Designing an antibody against a bacterial pyridoxamine 5'-phosphate oxidase family protein

Our target is a bacterial protein of the pyridoxamine 5'-phosphate oxidase family, or possibly one domain of it.

Target sequence: MTTRKGPWSPDQLERFLADTRVPMRLACNGASGHPVIASLWFLSLEDRLWCATQRSARIVSHLTRDPRCAFEIAEDRPPYHGVRGQGRVRIHDERGEPILRRLIERYLGGSDSDFARWLIARAEGETALSIEPRTLLSWDYRERMEGAA

Starting antibody variable domains: VH: EVQLQESGPSLVKPSQTLSLTCSVTGDNITNNIWSWIRKFPGNKLEYMGYISFLGSTFYHPSLKSRISITRDTSKNQYYLQLNSVTTEDTATYYCARSFLDYWGQGTSVTVSS VL: DIVLTQSPATLSVTPGDSVSLSCRASQSIKKDLHWYQQKSHESPRLLIKYAQEIESGIPSRFSGSGSGTDFTLSINSVETEDFGMYFCQQAFVTLMTFGGGTKLEIK

The site we will look at includes a helical stretch from Asp114 to Glu124, helical Arg58, a strand from Ala38 to Leu40, and loop residues Pro23 and Trp41. Numbering is sequential along each chain, and residues without a chain label are the target's. Every structure and outcome here comes from prediction, not measurement. Our first baseline, the starting antibody, has no reliable modelled placement.

1. We begin with heavy-chain isoleucine 33 to tryptophan, heavy-chain serine 98 to leucine and light-chain phenylalanine 92 to aspartate, none with known contacts. Modelling suggests this variant is less able to bind. It too lacks a reliable placement, so contacts cannot tell us why.

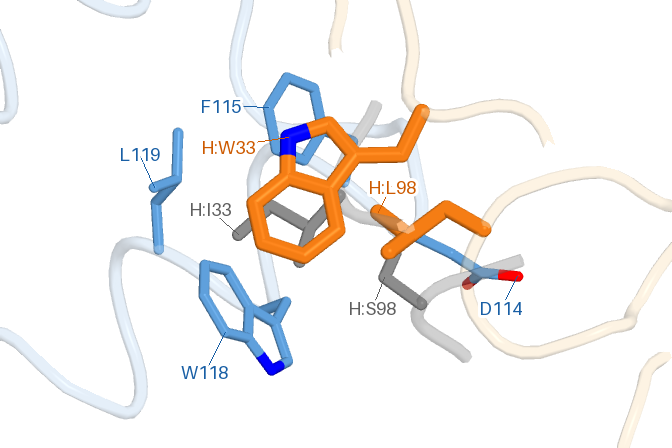
Heavy-chain Trp33 and Leu98 with target Asp114, Phe115 and Trp118; old side chains are gray, new ones orange and target residues blue. Each close-up shows one of several predicted models, with close polar atoms joined by dashes; some don't hold up in repeat predictions, and the text doesn't count them.

2. Next come heavy-chain isoleucine 33 to serine, heavy-chain leucine 54 to threonine and light-chain aspartate 32 to asparagine. Against the baseline, this variant loses on predicted affinity. Again, we have no trustworthy contacts to interpret.

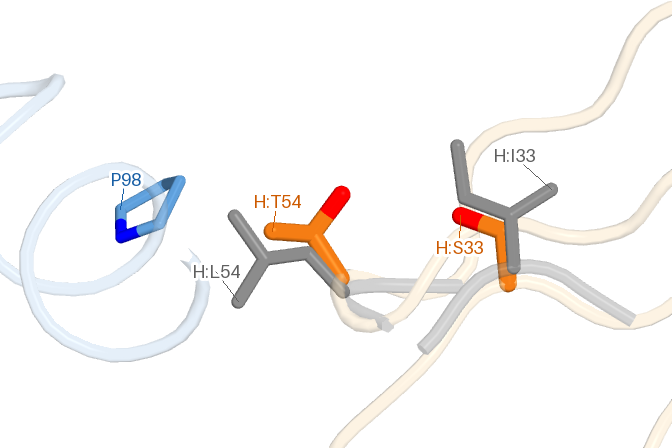
Heavy-chain Thr54 and Ser33 with target Pro98, the old binder overlaid on the new pose.

3. Now take heavy-chain asparagine 31 to serine and serine 52 to glutamate, with light-chain aspartate 32 to isoleucine and phenylalanine 92 to tyrosine. Note the result: predicted affinity improves, and this becomes our baseline. Light-chain Ile32 rests on Ala121, and light-chain Tyr92 makes a backbone hydrogen bond to Arg122. Heavy-chain Ser31 grazes Phe115, while heavy-chain Glu52 has no consistent partner. Isoleucine plausibly suits alanine's methyl group better than a charge does, but the four substitutions share the credit.

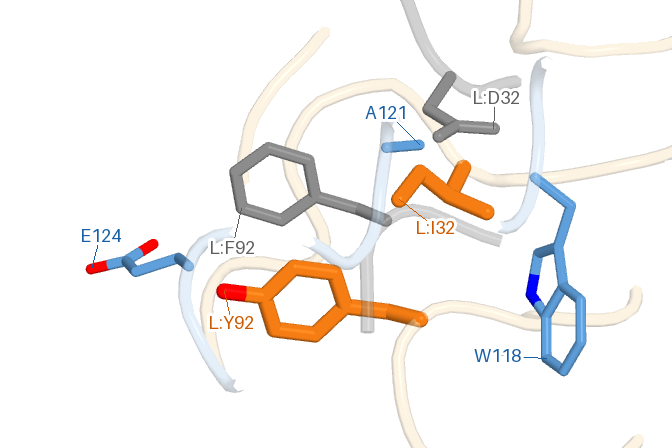
Light-chain Tyr92 and Ile32 with target Trp118, Ala121 and Glu124.

4. In the light chain, we try isoleucine 32 to valine, at Ala121, and glutamate 53 to leucine, at a salt bridge with Arg117. If you make both, predicted binding goes down. The placement becomes uncertain, perhaps because leucine cannot pair with arginine's charge.

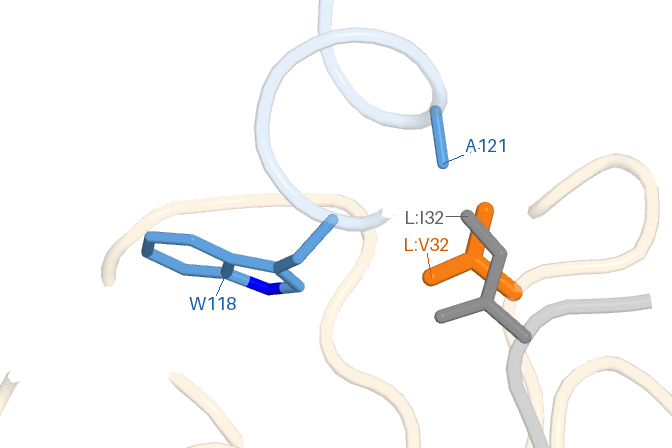
Light-chain Val32 with target Trp118 and Ala121.

5. This variant combines light-chain isoleucine 32 to valine with heavy-chain asparagine 32 to glutamate, leucine 54 to isoleucine and phenylalanine 99 to glutamate. The old heavy-chain residues respectively graze Phe115; cover Pro23 and Ser39 through Trp41; and contact Asp114, Phe115 and Trp118. The combination is predicted to roughly preserve affinity, so the baseline stays. Both glutamates approach the negative Asp114, and heavy-chain Ile54 keeps only Pro23 and Trp41, which leaves the tie unexplained. Light-chain Val32 still reaches Ala121, casting more suspicion on the previous variant's lost salt bridge.

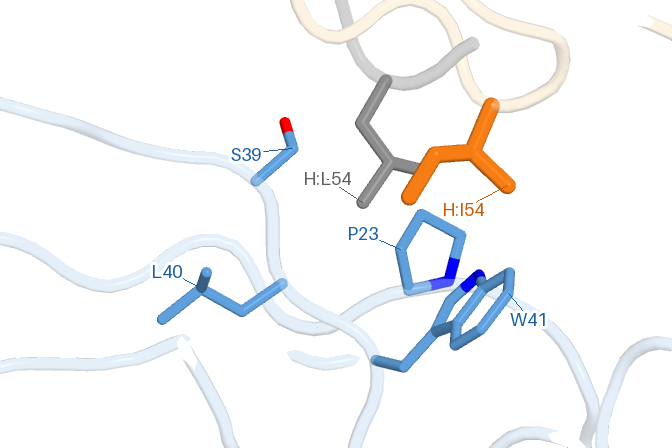
Heavy-chain Ile54 with target Pro23, Ser39, Leu40 and Trp41.

6. Consider heavy-chain asparagine 32 to leucine, beside Phe115, and light-chain isoleucine 32 to phenylalanine, on Ala121. The pair is expected to leave binding about as is, and we keep the baseline. The leucine packs against Phe115, the phenylalanine meets Ala121, and two like-charge encounters elsewhere disappear. Ala121 apparently accepts nonpolar partners of several sizes.

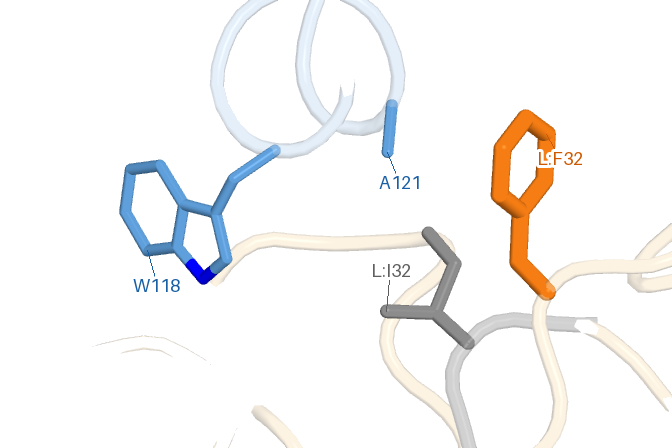
Light-chain Phe32 with target Trp118 and Ala121.

7. Here we make heavy-chain phenylalanine 99 to glycine, at Asp114, Phe115 and Trp118, and light-chain alanine 91 to leucine, at a backbone hydrogen bond to Trp118. The modelled variant is less able to bind and has no dependable placement. Glycine may leave a gap, or leucine may crowd the bond.

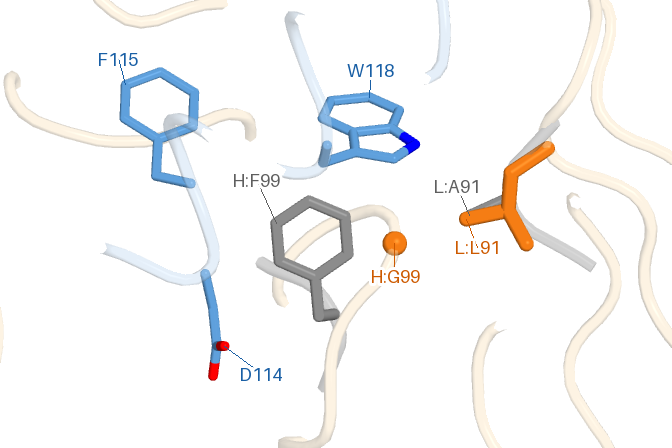
Light-chain Leu91 and heavy-chain Gly99 with target Asp114, Phe115 and Trp118.

8. Heavy-chain isoleucine 33 to glutamate and phenylalanine 53 to isoleucine alter contacts with Phe115 and, respectively, Trp118 and Trp41. With them come light-chain glutamate 53 to glutamine, at the Arg117 salt bridge, and threonine 94 to tryptophan, at a hydrogen bond to Arg122. This variant loses to the baseline on computed affinity, and its position is unresolved. Putting charge against aromatic rings or disturbing either arginine's partner could be responsible.

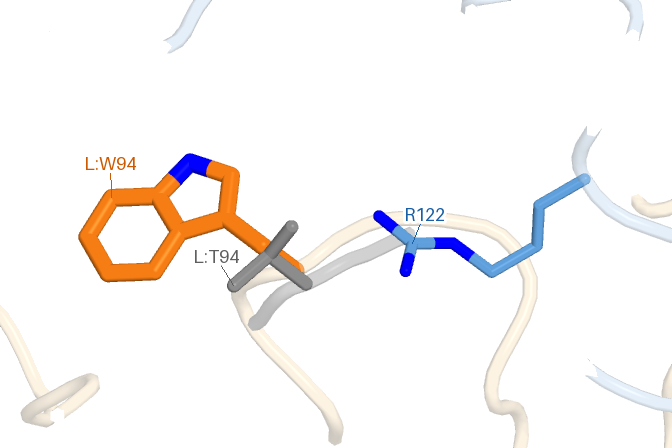
Light-chain Trp94 with target Arg122, the variant overlaid on the earlier pose.

9. Two heavy-chain rings change: phenylalanine 53 to leucine, at Trp41 and Phe115, and phenylalanine 99 to lysine, at Asp114, Phe115 and Trp118. Here predicted affinity weakens sharply. No reliable placement remains, so we see no sign of lysine pairing with Asp114. Losing both rings beside Phe115 may cost too much packing.

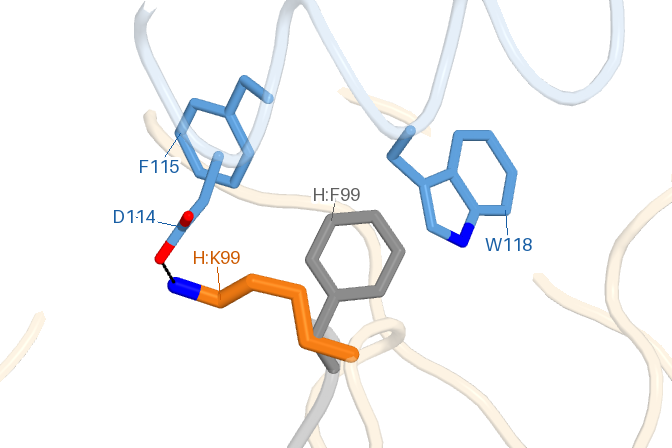
Heavy-chain Lys99 with target Asp114, Phe115 and Trp118.

10. Still in the heavy chain, take isoleucine 33 to leucine, on Phe115 and Trp118, and phenylalanine 53 to valine, on Trp41 and Phe115. Make these, and predicted binding goes up, giving a new baseline. Both new residues pack against Phe115, and the valine also reaches Leu108. Together they may fit Phe115 more snugly, though neither is tested alone.

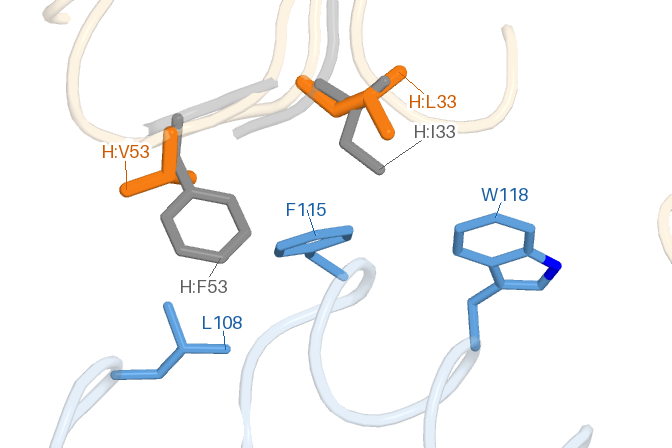
Heavy-chain Val53 and Leu33 with target Leu108, Phe115 and Trp118, the old binder overlaid on the new pose.

11. We turn to heavy-chain glutamate 52 to leucine, now grazing Phe115, and heavy-chain phenylalanine 99 to tyrosine, on Asp114, Phe115 and Trp118. Compared with the baseline, the pair is predicted to reduce affinity greatly. The placement turns uncertain, and the old contacts do not explain so large an effect.

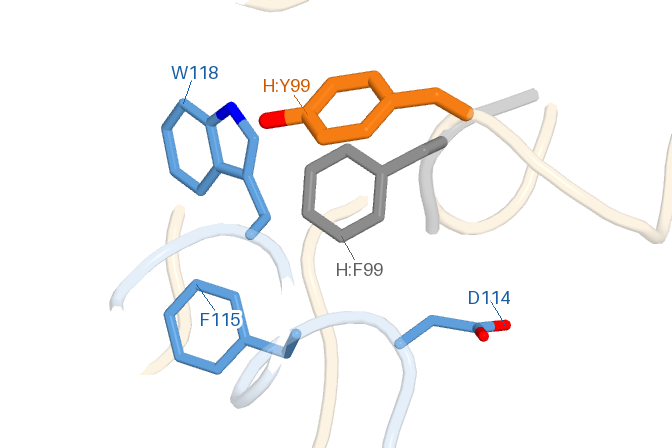
Heavy-chain Tyr99 with target Asp114, Phe115 and Trp118.

12. Heavy-chain phenylalanine 99 to isoleucine revisits that spot, alongside light-chain tyrosine 50 to aspartate, where the ring lies against Arg117. This is expected to weaken binding severely, and the model offers no firm placement. Aspartate complements arginine's charge, but perhaps cannot replace a ring's broad contact; the isoleucine may also contribute.

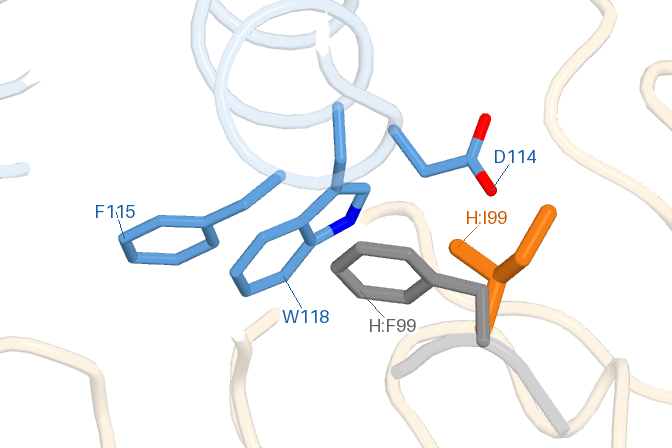
Heavy-chain Ile99 with target Asp114, Phe115 and Trp118, the variant overlaid on the earlier pose.

13. Next are heavy-chain aspartate 101 to serine, close to Asp114, and light-chain valine 93 to threonine, grazing Arg122. Modelling leaves this variant better able to bind, and we adopt it. Both new residues only brush those same neighbours. Relief of repulsion between the aspartates is a plausible reason, although variant 6 lost that encounter without a gain.

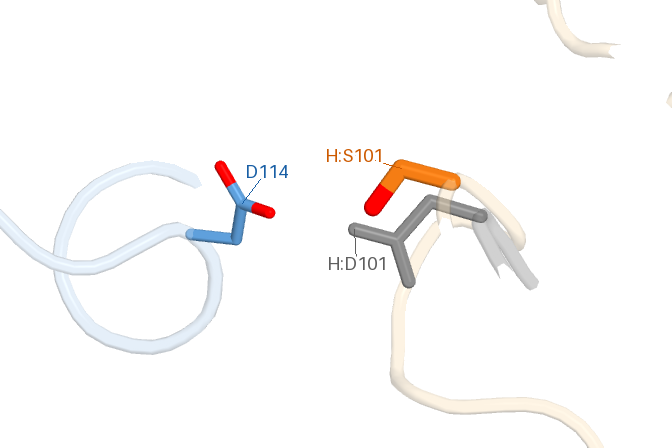
Heavy-chain Ser101 with target Asp114.

14. We combine heavy-chain phenylalanine 99 to methionine, now on Asp114 and Trp118, with light-chain lysine 49 to glutamine, near the similarly charged Arg117, and light-chain tyrosine 50 to tryptophan, on Arg117 and Ala121. Against the baseline, this loses on predicted affinity. The methionine keeps Trp118, the glutamine grazes Asp114, and both the tryptophan and heavy-chain Tyr50 gain contact with Trp118. These contacts do not explain the loss.

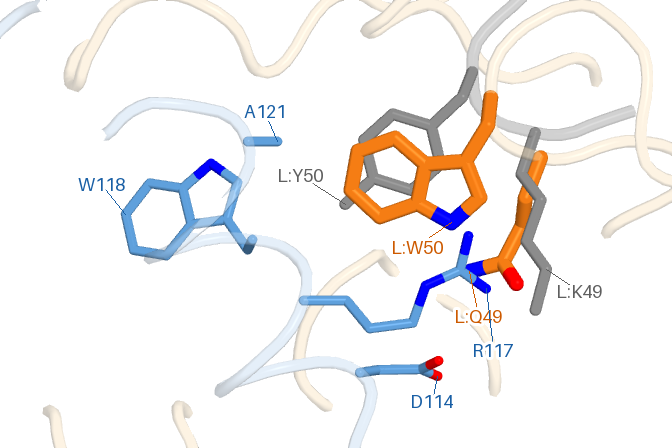
Light-chain Trp50 and Gln49 with target Asp114, Arg117, Trp118 and Ala121.

15. Light-chain tyrosine 50 to tryptophan returns with heavy-chain leucine 54 to serine, where leucine covers Pro23, Ser39, Leu40 and Trp41. Note that predicted affinity weakens sharply. The serine loses Leu40 and Trp41, while the tryptophan again adds Trp118. Surrendering that hydrophobic contact probably hurts, despite gains elsewhere, though the tryptophan remains suspect too.

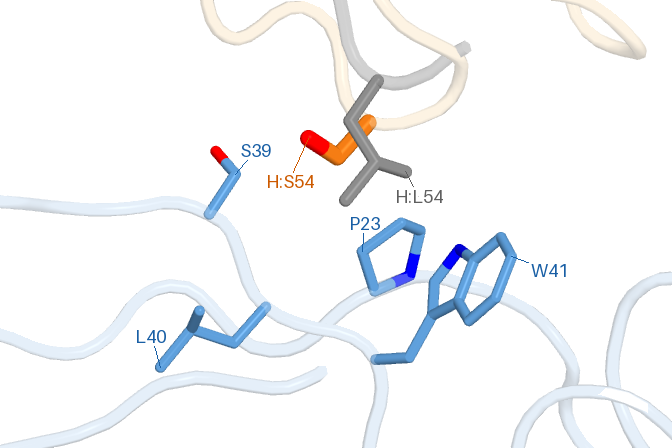
Heavy-chain Ser54 with target Pro23, Ser39, Leu40 and Trp41.

16. In the heavy chain, we try asparagine 32 to valine, grazing Phe115; leucine 33 to phenylalanine, now on Phe115 and Trp118; and tyrosine 50 to methionine, grazing Trp118. With these, predicted binding goes down. The valine packs against Phe115, the phenylalanine keeps both partners, and the methionine has no consistent contact. The new ring may be too bulky, or the tyrosine may be missed.

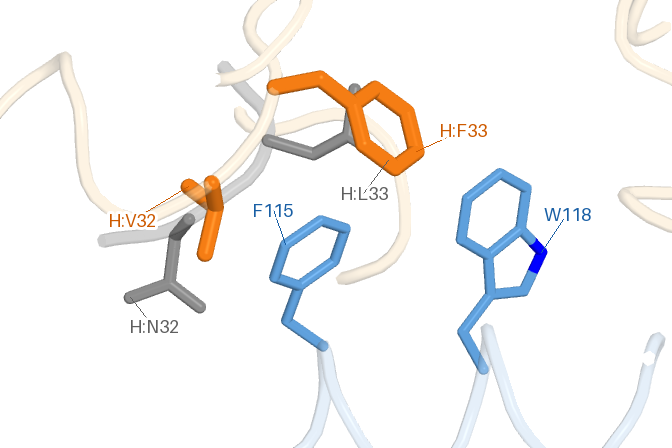
Heavy-chain Phe33 and Val32 with target Phe115 and Trp118.

17. Now take heavy-chain serine 56 to asparagine, where serine has no steady partner; heavy-chain phenylalanine 99 to methionine, on Asp114 and Trp118; and light-chain threonine 94 to aspartate, hydrogen-bonded to Arg122. This variant is predicted to enhance affinity, and we keep it. The asparagine hydrogen-bonds to the Ser39 backbone, the methionine rests on Asp114, and the aspartate forms a salt bridge with Arg122. Heavy-chain Tyr50 and Glu52 also settle against Trp118 and Phe115, respectively. The new polar bonds plausibly help, though no substitution is isolated.

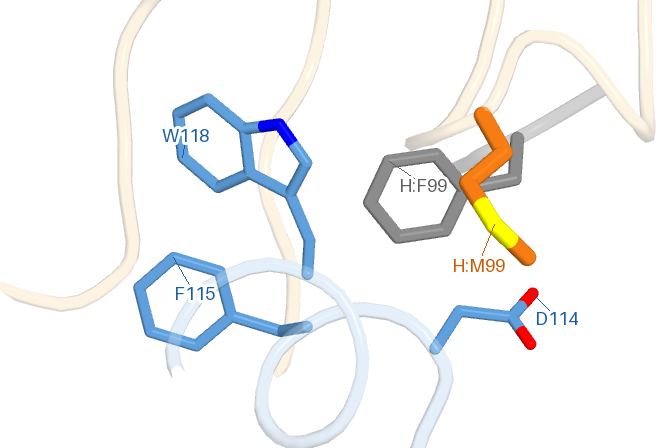
Heavy-chain Met99 with target Asp114, Phe115 and Trp118.

Variant 17, which builds on variants 3, 10 and 13, is our best design, with a confidently modelled interface and far better predicted binding than the start.

Final sequence: VH: EVQLQESGPSLVKPSQTLSLTCSVTGDNITSNLWSWIRKFPGNKLEYMGYIEVLGNTFYHPSLKSRISITRDTSKNQYYLQLNSVTTEDTATYYCARSMLSYWGQGTSVTVSS VL: DIVLTQSPATLSVTPGDSVSLSCRASQSIKKILHWYQQKSHESPRLLIKYAQEIESGIPSRFSGSGSGTDFTLSINSVETEDFGMYFCQQAYTDLMTFGGGTKLEIK

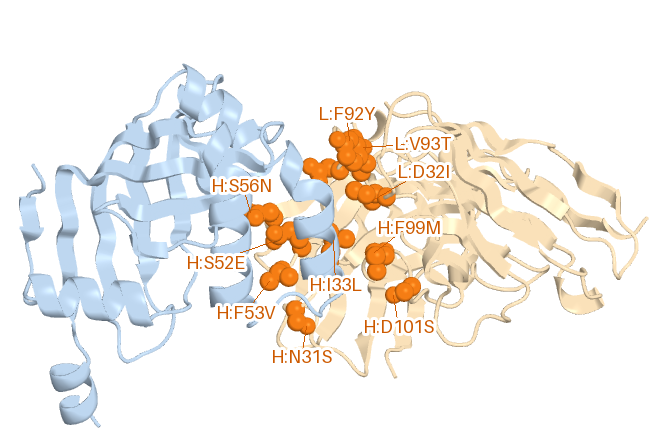
The final complex, with the target pale blue, the binder pale orange and side chains that differ from the start as orange spheres.

So what does this target want? The predictions favor moderately sized nonpolar residues against Phe115 and Trp118, notably heavy-chain Leu33 and Val53, supported by heavy-chain Tyr50 and light-chain Met96. They favor heavy-chain Leu54 across Pro23, Leu40 and Trp41, and a nonpolar light-chain residue 32 on Ala121, beside light-chain Tyr50.

Around this core, the model pairs opposite charges: light-chain Glu53 with Arg117, light-chain Asp94 with Arg122, light-chain Lys30 with Glu124, and heavy-chain Arg97 with Asp114. Heavy-chain Asn56 and light-chain Ala91 and Tyr92 add hydrogen bonds involving backbone atoms.

Since every variant changes several residues, the warnings are tentative. The predictions discourage neutralizing light-chain Glu53, replacing light-chain Tyr50, and putting small polar residues at heavy-chain 54 or large rings at heavy-chain 33. They lean toward a neutral heavy-chain 101. Heavy-chain 99 depends on context, but phenylalanine and methionine are the residues found there in improved designs.